The target is the protease inhibitor Inh from Sphingomonadales.

Target sequence: MAGATSGQVSEAPDAVPSVESSWFEGRWTFADENCDLPSNWTLIGGGNFVSEDLTGTWQWDGEKLVLNLVDLALDEETGEAGGRFQMEGPVMVVGSDQITLFVEPDIYILNRCPS

Starting nanobody binder, numbered sequentially along the chain: EVQLVESGGGLVQPGRSLTLSCAASGFVNDLSAMGWYRQAPGKQRELVAAIRLTARLFADSVKGRFTISRDNAKNSIYLQMNSLRPEDTALYYCALSRYLSGGWSESDYKYWGQGTQVTVSS

Predicted structure:
Amino acid sequence: MAGATSGQVSEAPDAVPSVESSWFEGRWTFADENCDLPSNWTLIGGGNFVSEDLTGTWQWDGEKLVLNLVDLALDEETGEAGGRFQMEGPVMVVGSDQITLFVEPDIYILNRCPS
Amino acid sequence: EVQLVESGGGLVQPGRSLTLSCAASGFVNDLSAMGWYRQAPGKQRELVAAIRLTARLFADSVKGRFTISRDNAKNSIYLQMNSLRPEDTALYYCALSRYLSGGWSESDYKYWGQGTQVTVSS
């Protein structure tokens, strides 16, 4: 078997983690931050998502984590709030307390916060 | 890795306009927050304007005079500065955050450019 490492740059995992949706519940912080920030992600049982000015839903479909979000922050150019967007992608689970979420071409490394 | 390069600074007279540009090398999706900060000599760096996918924020001192826009095809943001005043004189920095929530606090920004000087003087 040839040891080819070429062509693999920032790729999503081939293997799908074997976890139930409830495994993702809780507070998560980005790996280069701490758990005291209001920008941390809270994934609530039943599918609600909360983070500072963002709210919406999350779901684990067995392959990808899918976030459907509403930005509550005011757009000071238009005077309106409530813009919507989605992000989704495969997840690599590292132990019980870390995930890597792949939203092409970005990678988000999140650590589970203590409750 | 992302590198940010500002351009468009210069010397202008009060009341005139100037457009700053910030180009990112590497990928910057429209979910990331980008912003402009400025620092005058002897003062703390302060937010001027920020943009993320669904919202824009401005410092009170520039609201109504400055606008911010984003061109994802060029990985760039722009600060249009109208009705410039001497107190707008500063080094203007472009900054990028990869966090979805946030981008309104200075600590949210991990990548910074070297700055472009704006001088408003008669």

All structures and binding effects described here are computed predictions, not experimental measurements.

The first step, T54E/A55T in CDR2, leaves predicted binding essentially unchanged. Thr54 hydrogen bonds to target Asp71 and rests against Gly83 and Phe85, whereas Glu54 only grazes the surface. Thr55 picks up a hydrogen bond to the same Asp71, so one edit may offset the other. The starting design remains the parent sequence.

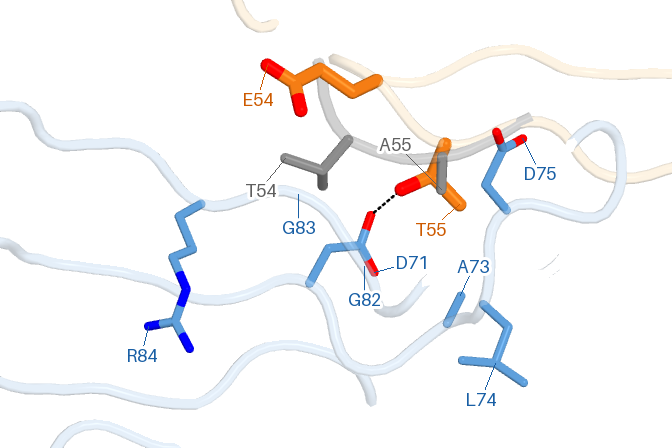
T54E/A55T near target Asp71, Ala73 and Gly83, with old side chains gray, new ones orange and target residues blue. In every panel, a dashed line is a polar contact in that particular model; the description keeps to bonds found in a majority of the models.

With W104R in CDR3, predicted affinity rises. The tryptophan lies against target Ala73, while the arginine forms a salt bridge with target Glu76. A positive charge probably suits this acidic loop better than a large ring, even though binder Lys110 loses its salt bridge to target Glu33. The edit joins the parent sequence.

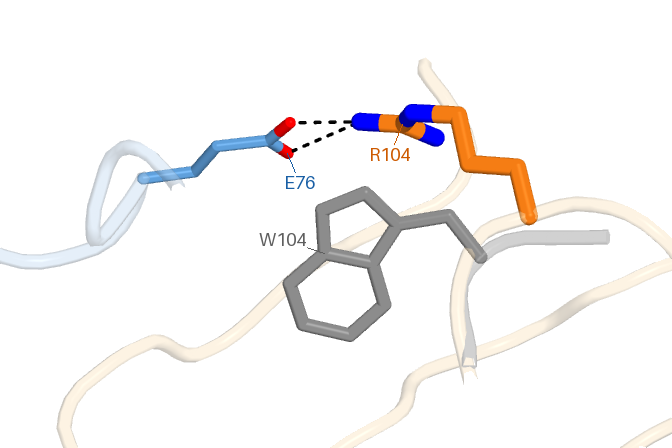
W104R and target Glu76, with the old binder overlaid on the new pose.

L53G/Y99F, in CDR2 and CDR3, reduces predicted binding. Glycine gives up most of the leucine's packing against target Asp71 and Phe85. Phe99 lacks the hydroxyl that bonds to target Asp32, and it settles against target Trp41, Met87 and Tyr108 as the binder shifts. Either loss could be responsible, and neither edit is kept.

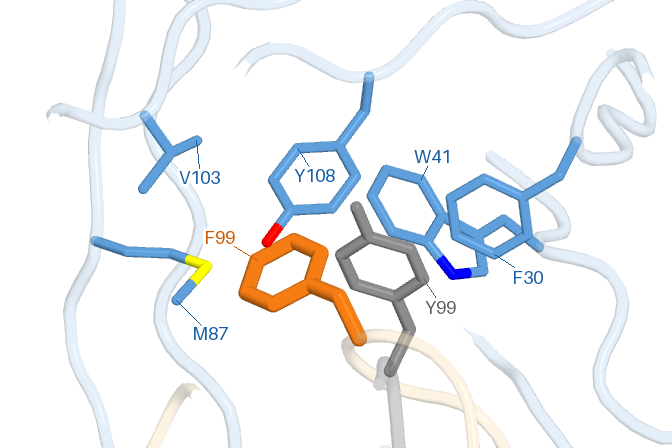
Y99F among target Phe30, Trp41, Met87 and Tyr108, with the old binder overlaid on the new pose.

The next step is R104N/Y111N in CDR3, and predicted affinity falls. Asn104 trades the salt bridge with target Glu76 for a hydrogen bond to target Asp53. Binder position 111 makes no lasting contact in either form, so the lost charge is the likelier cause, though an effect on loop shape is possible. The parent sequence stands.

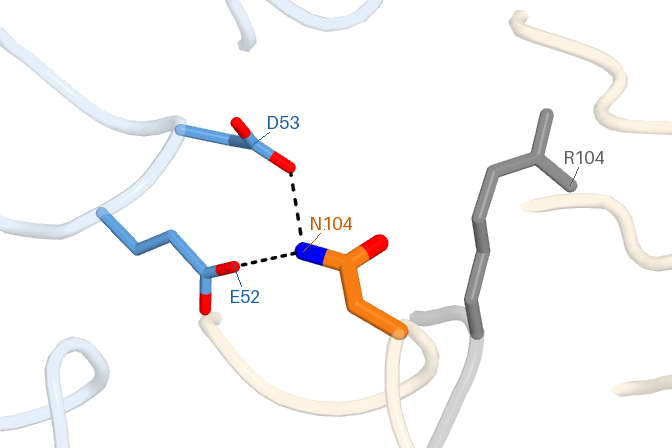
R104N beside target Glu52 and Asp53, with the old binder overlaid on the new pose.

R52N/R104G also lowers predicted affinity. In CDR2, Arg52 forms salt bridges with target Asp53 and Asp71, but asparagine offers only a hydrogen bond to Asp71. Gly104 cannot reach target Glu76. Both edits remove positive charge facing an acidic surface, a plausible reason for the decline, and both are dropped.

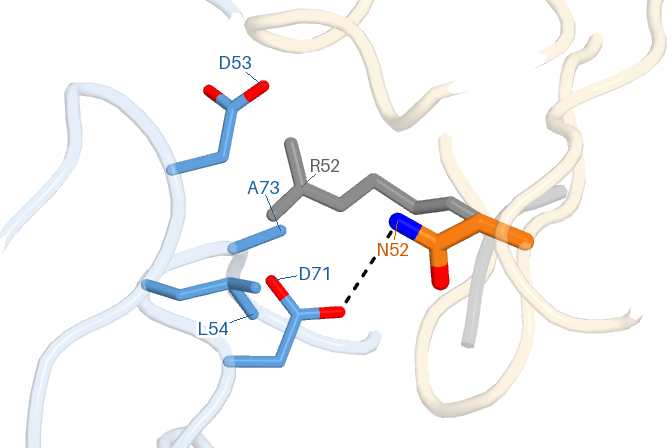
R52N with target Asp53, Leu54, Asp71 and Ala73.

For N29F/Y99H, in CDR1 and CDR3, predicted binding is improved. His99 stays against target Phe30 and hydrogen bonds to Ser39 in place of Asp32. Phe29 only brushes target Asp106, where the asparagine contacts both Asp106 and Tyr108, but neighbouring binder Val28 now meets target Pro105. These exchanges do not single out either edit. Both enter the parent sequence.

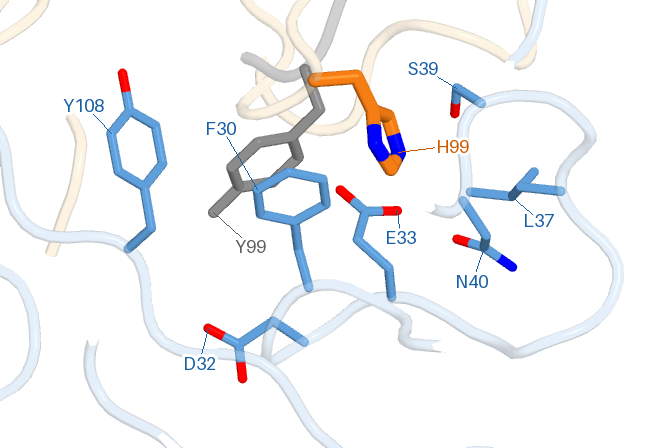
Y99H with target Phe30, Asp32, Glu33 and Ser39.

With R52N/S101Q, predicted affinity falls sharply. Asn52 loses the arginine's salt bridge to target Asp71 and its hydrogen bond to the Asp53 backbone. In CDR3, Gln101 reaches target Asp71 but abandons the serine's bonds to target Ser51 and the Glu52 backbone. A neutral amide appears to be poor compensation, and the pair is set aside.

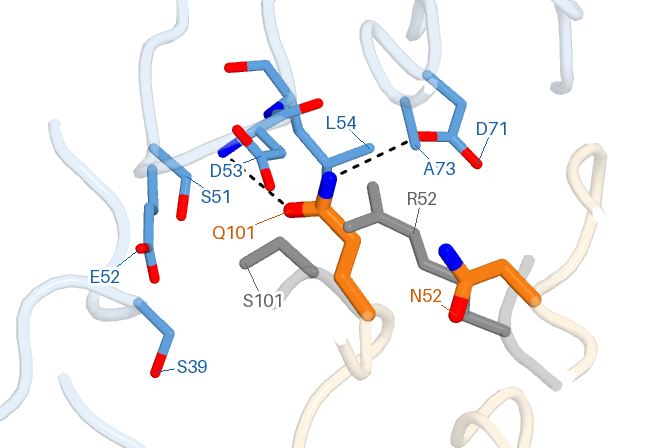
R52N/S101Q with target Ser51, Glu52, Asp53 and Asp71.

S101T leaves predicted binding about the same. Threonine keeps the packing against target Glu52 and Leu54 without the serine's hydrogen bonds. Those bonds may be dispensable, or balanced by new contacts such as binder Leu53 against target Asp71. The parent sequence keeps Ser101.

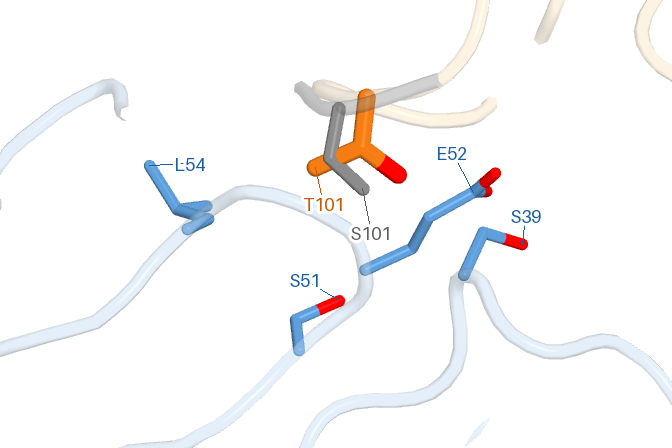
S101T with target Ser39, Ser51, Glu52 and Leu54.

R56Y/R98N, in CDR2 and CDR3, greatly reduces predicted binding. Tyr56 preserves the backbone hydrogen bonds with target Asp75 and Glu76 but cannot form the salt bridge to Asp75. Asn98 gains a hydrogen bond to target Glu33, where the arginine only skims nearby residues. Removing two positive charges probably outweighs that gain, and neither edit is carried forward.

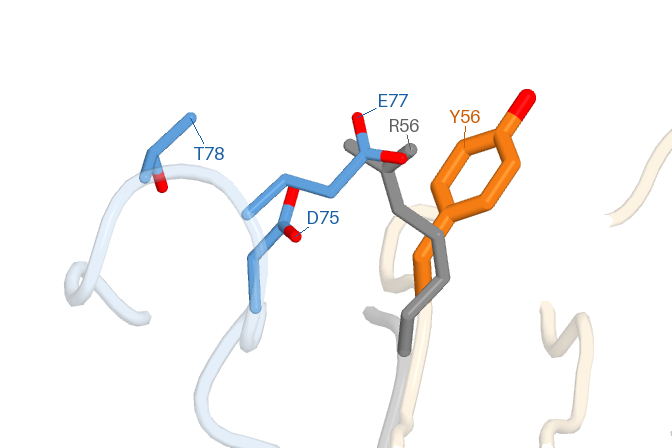
R56Y with target Asp75, Glu77 and Thr78.

After F27Y/G102S, in CDR1 and CDR3, predicted affinity falls steeply. Tyr27 contacts target Gly7 and Gln8, whereas the phenylalanine has no steady partner, and Ser102 adds a hydrogen bond to target Glu52. These gains do not explain the result. The cost may lie with binder Arg52, which loses its hold on target Ala73 and the Asp53 backbone. The parent sequence is retained.

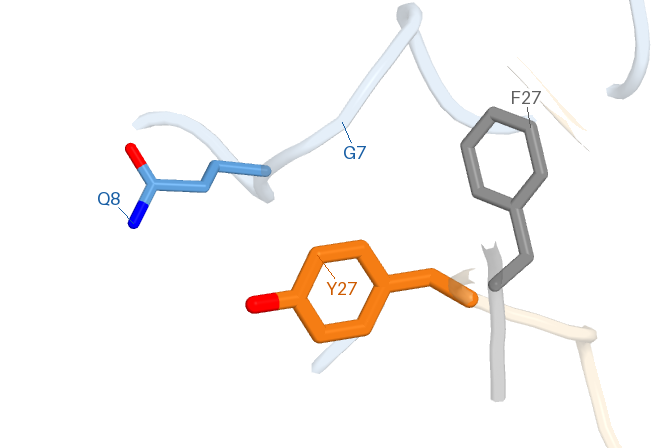
F27Y near target Gly7 and Gln8, with the old binder overlaid on the new pose.

F58Y in CDR2 makes no clear difference to predicted binding. The backbone hydrogen bond to target Glu76 persists, while the ring moves its packing from Glu76 to Glu77 and gains a hydrogen bond there. That bond may do little more than replace one with water. Phe58 stays.

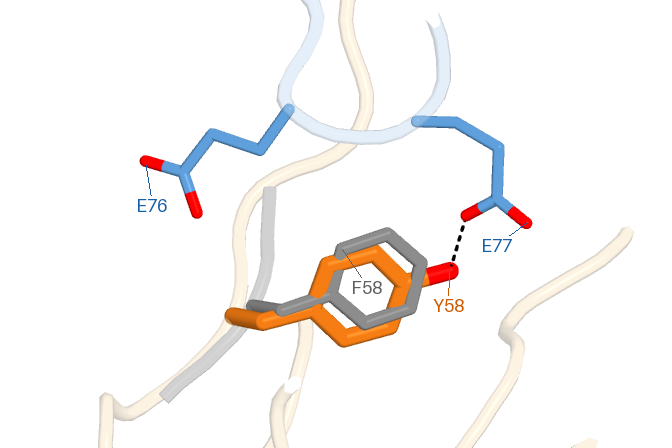
F58Y with target Glu76 and Glu77.

In the step F27L/L53I, predicted binding is again about unchanged. Binder position 27 has no stable contact before or after, and isoleucine lies against target Phe85 as leucine does. This hydrophobic contact seems to accept either shape. The edits are not adopted.

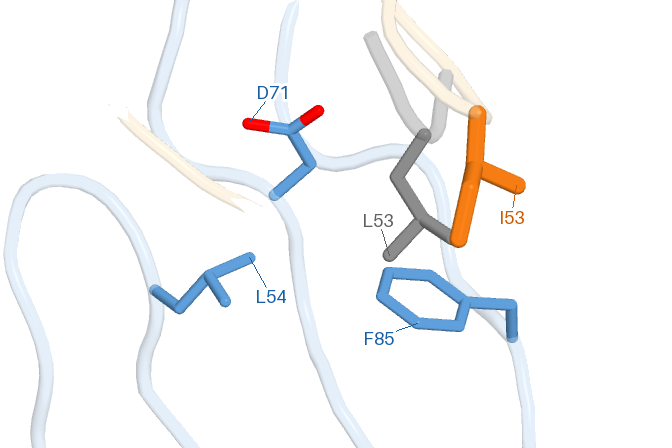
L53I with target Leu54, Asp71 and Phe85.

R52K/R56F, both in CDR2, brings a large fall in predicted affinity. In the parent sequence, these arginines form salt bridges with target Asp71 and Asp75, respectively. The variant cannot be placed reliably on the target, so its contacts are unknown. Phenylalanine removes a charge and lysine has fewer hydrogen-bond donors than arginine, either of which might matter. Both arginines stay.

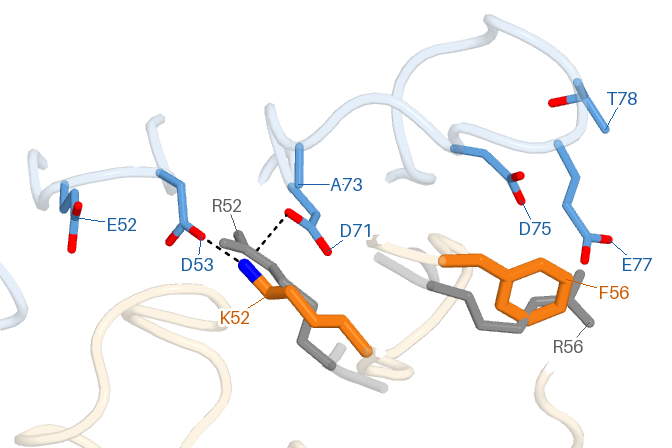
R52K/R56F with target Asp53, Asp71, Asp75 and Glu77.

With H99Y/G102S in CDR3, predicted binding is reduced. Tyr99 bonds to target Asp32 instead of Ser39, and Ser102 bonds to target Glu52. As in the earlier step containing G102S, binder Arg52 loses contact with target Ala73 and the Asp53 backbone. That casts suspicion on the serine without isolating it. Neither edit is kept.

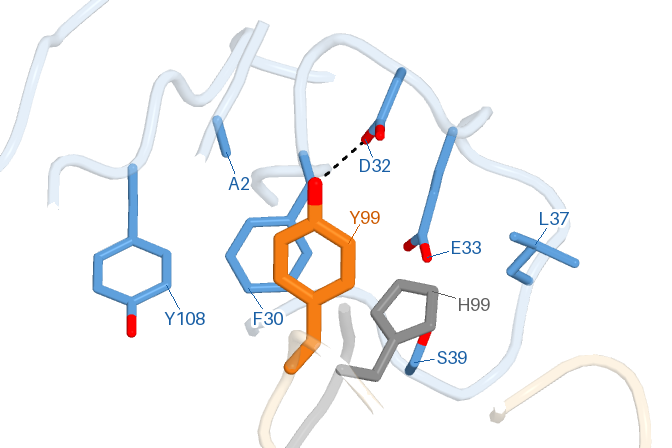
H99Y with target Phe30, Asp32, Ser39 and Tyr108.

G102R on its own lowers predicted affinity. Glycine sits lightly beside target Glu52, while arginine presses against Asp53 without forming a salt bridge. Binder Arg52 loses its bond to that residue's backbone, and binder Thr54 loses its bonds to target Asp71. A side chain here seems to disturb the CDR2 contacts, so the parent sequence keeps Gly102.

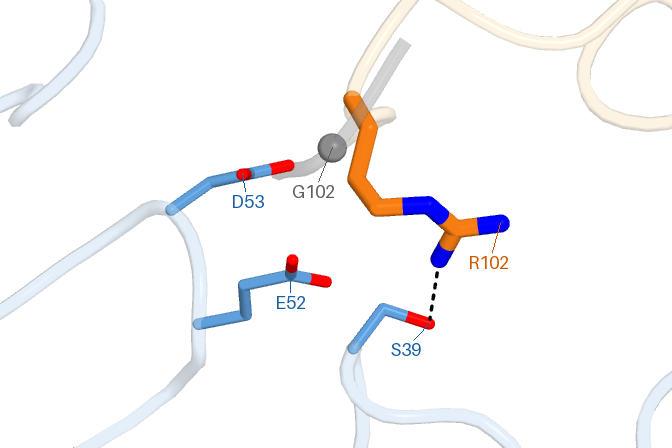
G102R with target Ser39, Glu52 and Asp53.

For D108N/Y111H in CDR3, predicted binding is reduced. Asn108 removes a negative charge close to target Glu52, which should help, and His111 loses only a glancing contact with target Asp32. The local contacts therefore offer little explanation, although binder Arg52 again loses some of its own. The pair is dropped.

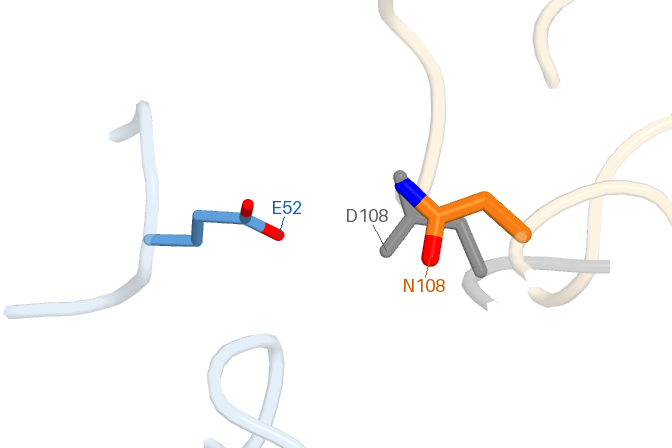
D108N beside target Glu52.

With F29N/H99R, predicted affinity rises. The restored Asn29 lies against target Asp106 and Tyr108 and bonds to the Ile107 backbone. Arg99 gives up the histidine's bond to target Ser39, but forms a salt bridge with Glu33, hydrogen bonds to Thr29, Asn40 and the Asn34 backbone, and rests on Phe30 and Leu37. Its long, positively tipped side chain appears well matched to this partly hydrophobic, partly acidic patch. Both edits are carried forward.

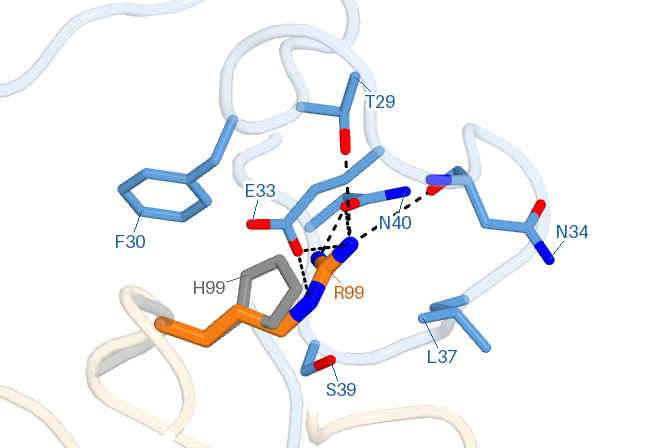
H99R with target Thr29, Phe30, Glu33, Asn34, Leu37 and Asn40.

That step gives the best design of the series: EVQLVESGGGLVQPGRSLTLSCAASGFVNDLSAMGWYRQAPGKQRELVAAIRLTARLFADSVKGRFTISRDNAKNSIYLQMNSLRPEDTALYYCALSRRLSGGRSESDYKYWGQGTQVTVSS

Its predicted binding is greatly improved over the start, and its modelled interface is moderately confident. Because binder position 29 returns to asparagine, the net edits are just Y99R/W104R.

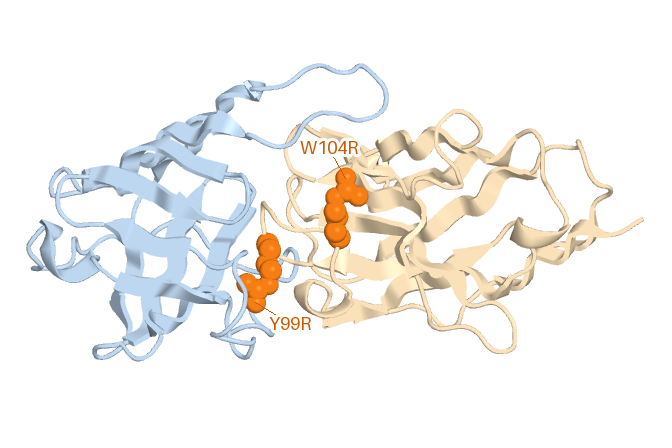
The final complex, with the target pale blue, the binder pale orange and side chains that differ from the start as orange spheres.

Against this target, the predictions favor arginines placed where they can pair with acidic residues: binder Arg52 with target Asp71, Arg56 with Asp75 and Glu77, Arg99 with Glu33, and Arg104 with Glu76. The case is most direct at positions 99 and 104, since Arg52 and Arg56 are only replaced alongside other edits. Around these charges, the predictions favor keeping an aliphatic side chain at binder position 53 against target Phe85, and a small one such as serine or threonine at 101. Either phenylalanine or tyrosine serves at 58.

They disfavor removing those arginines or replacing binder Gly102, even with another positive charge. An added hydrogen bond is no assurance of higher predicted affinity, especially when the contacts of binder Arg52 with the target loosen at the same time.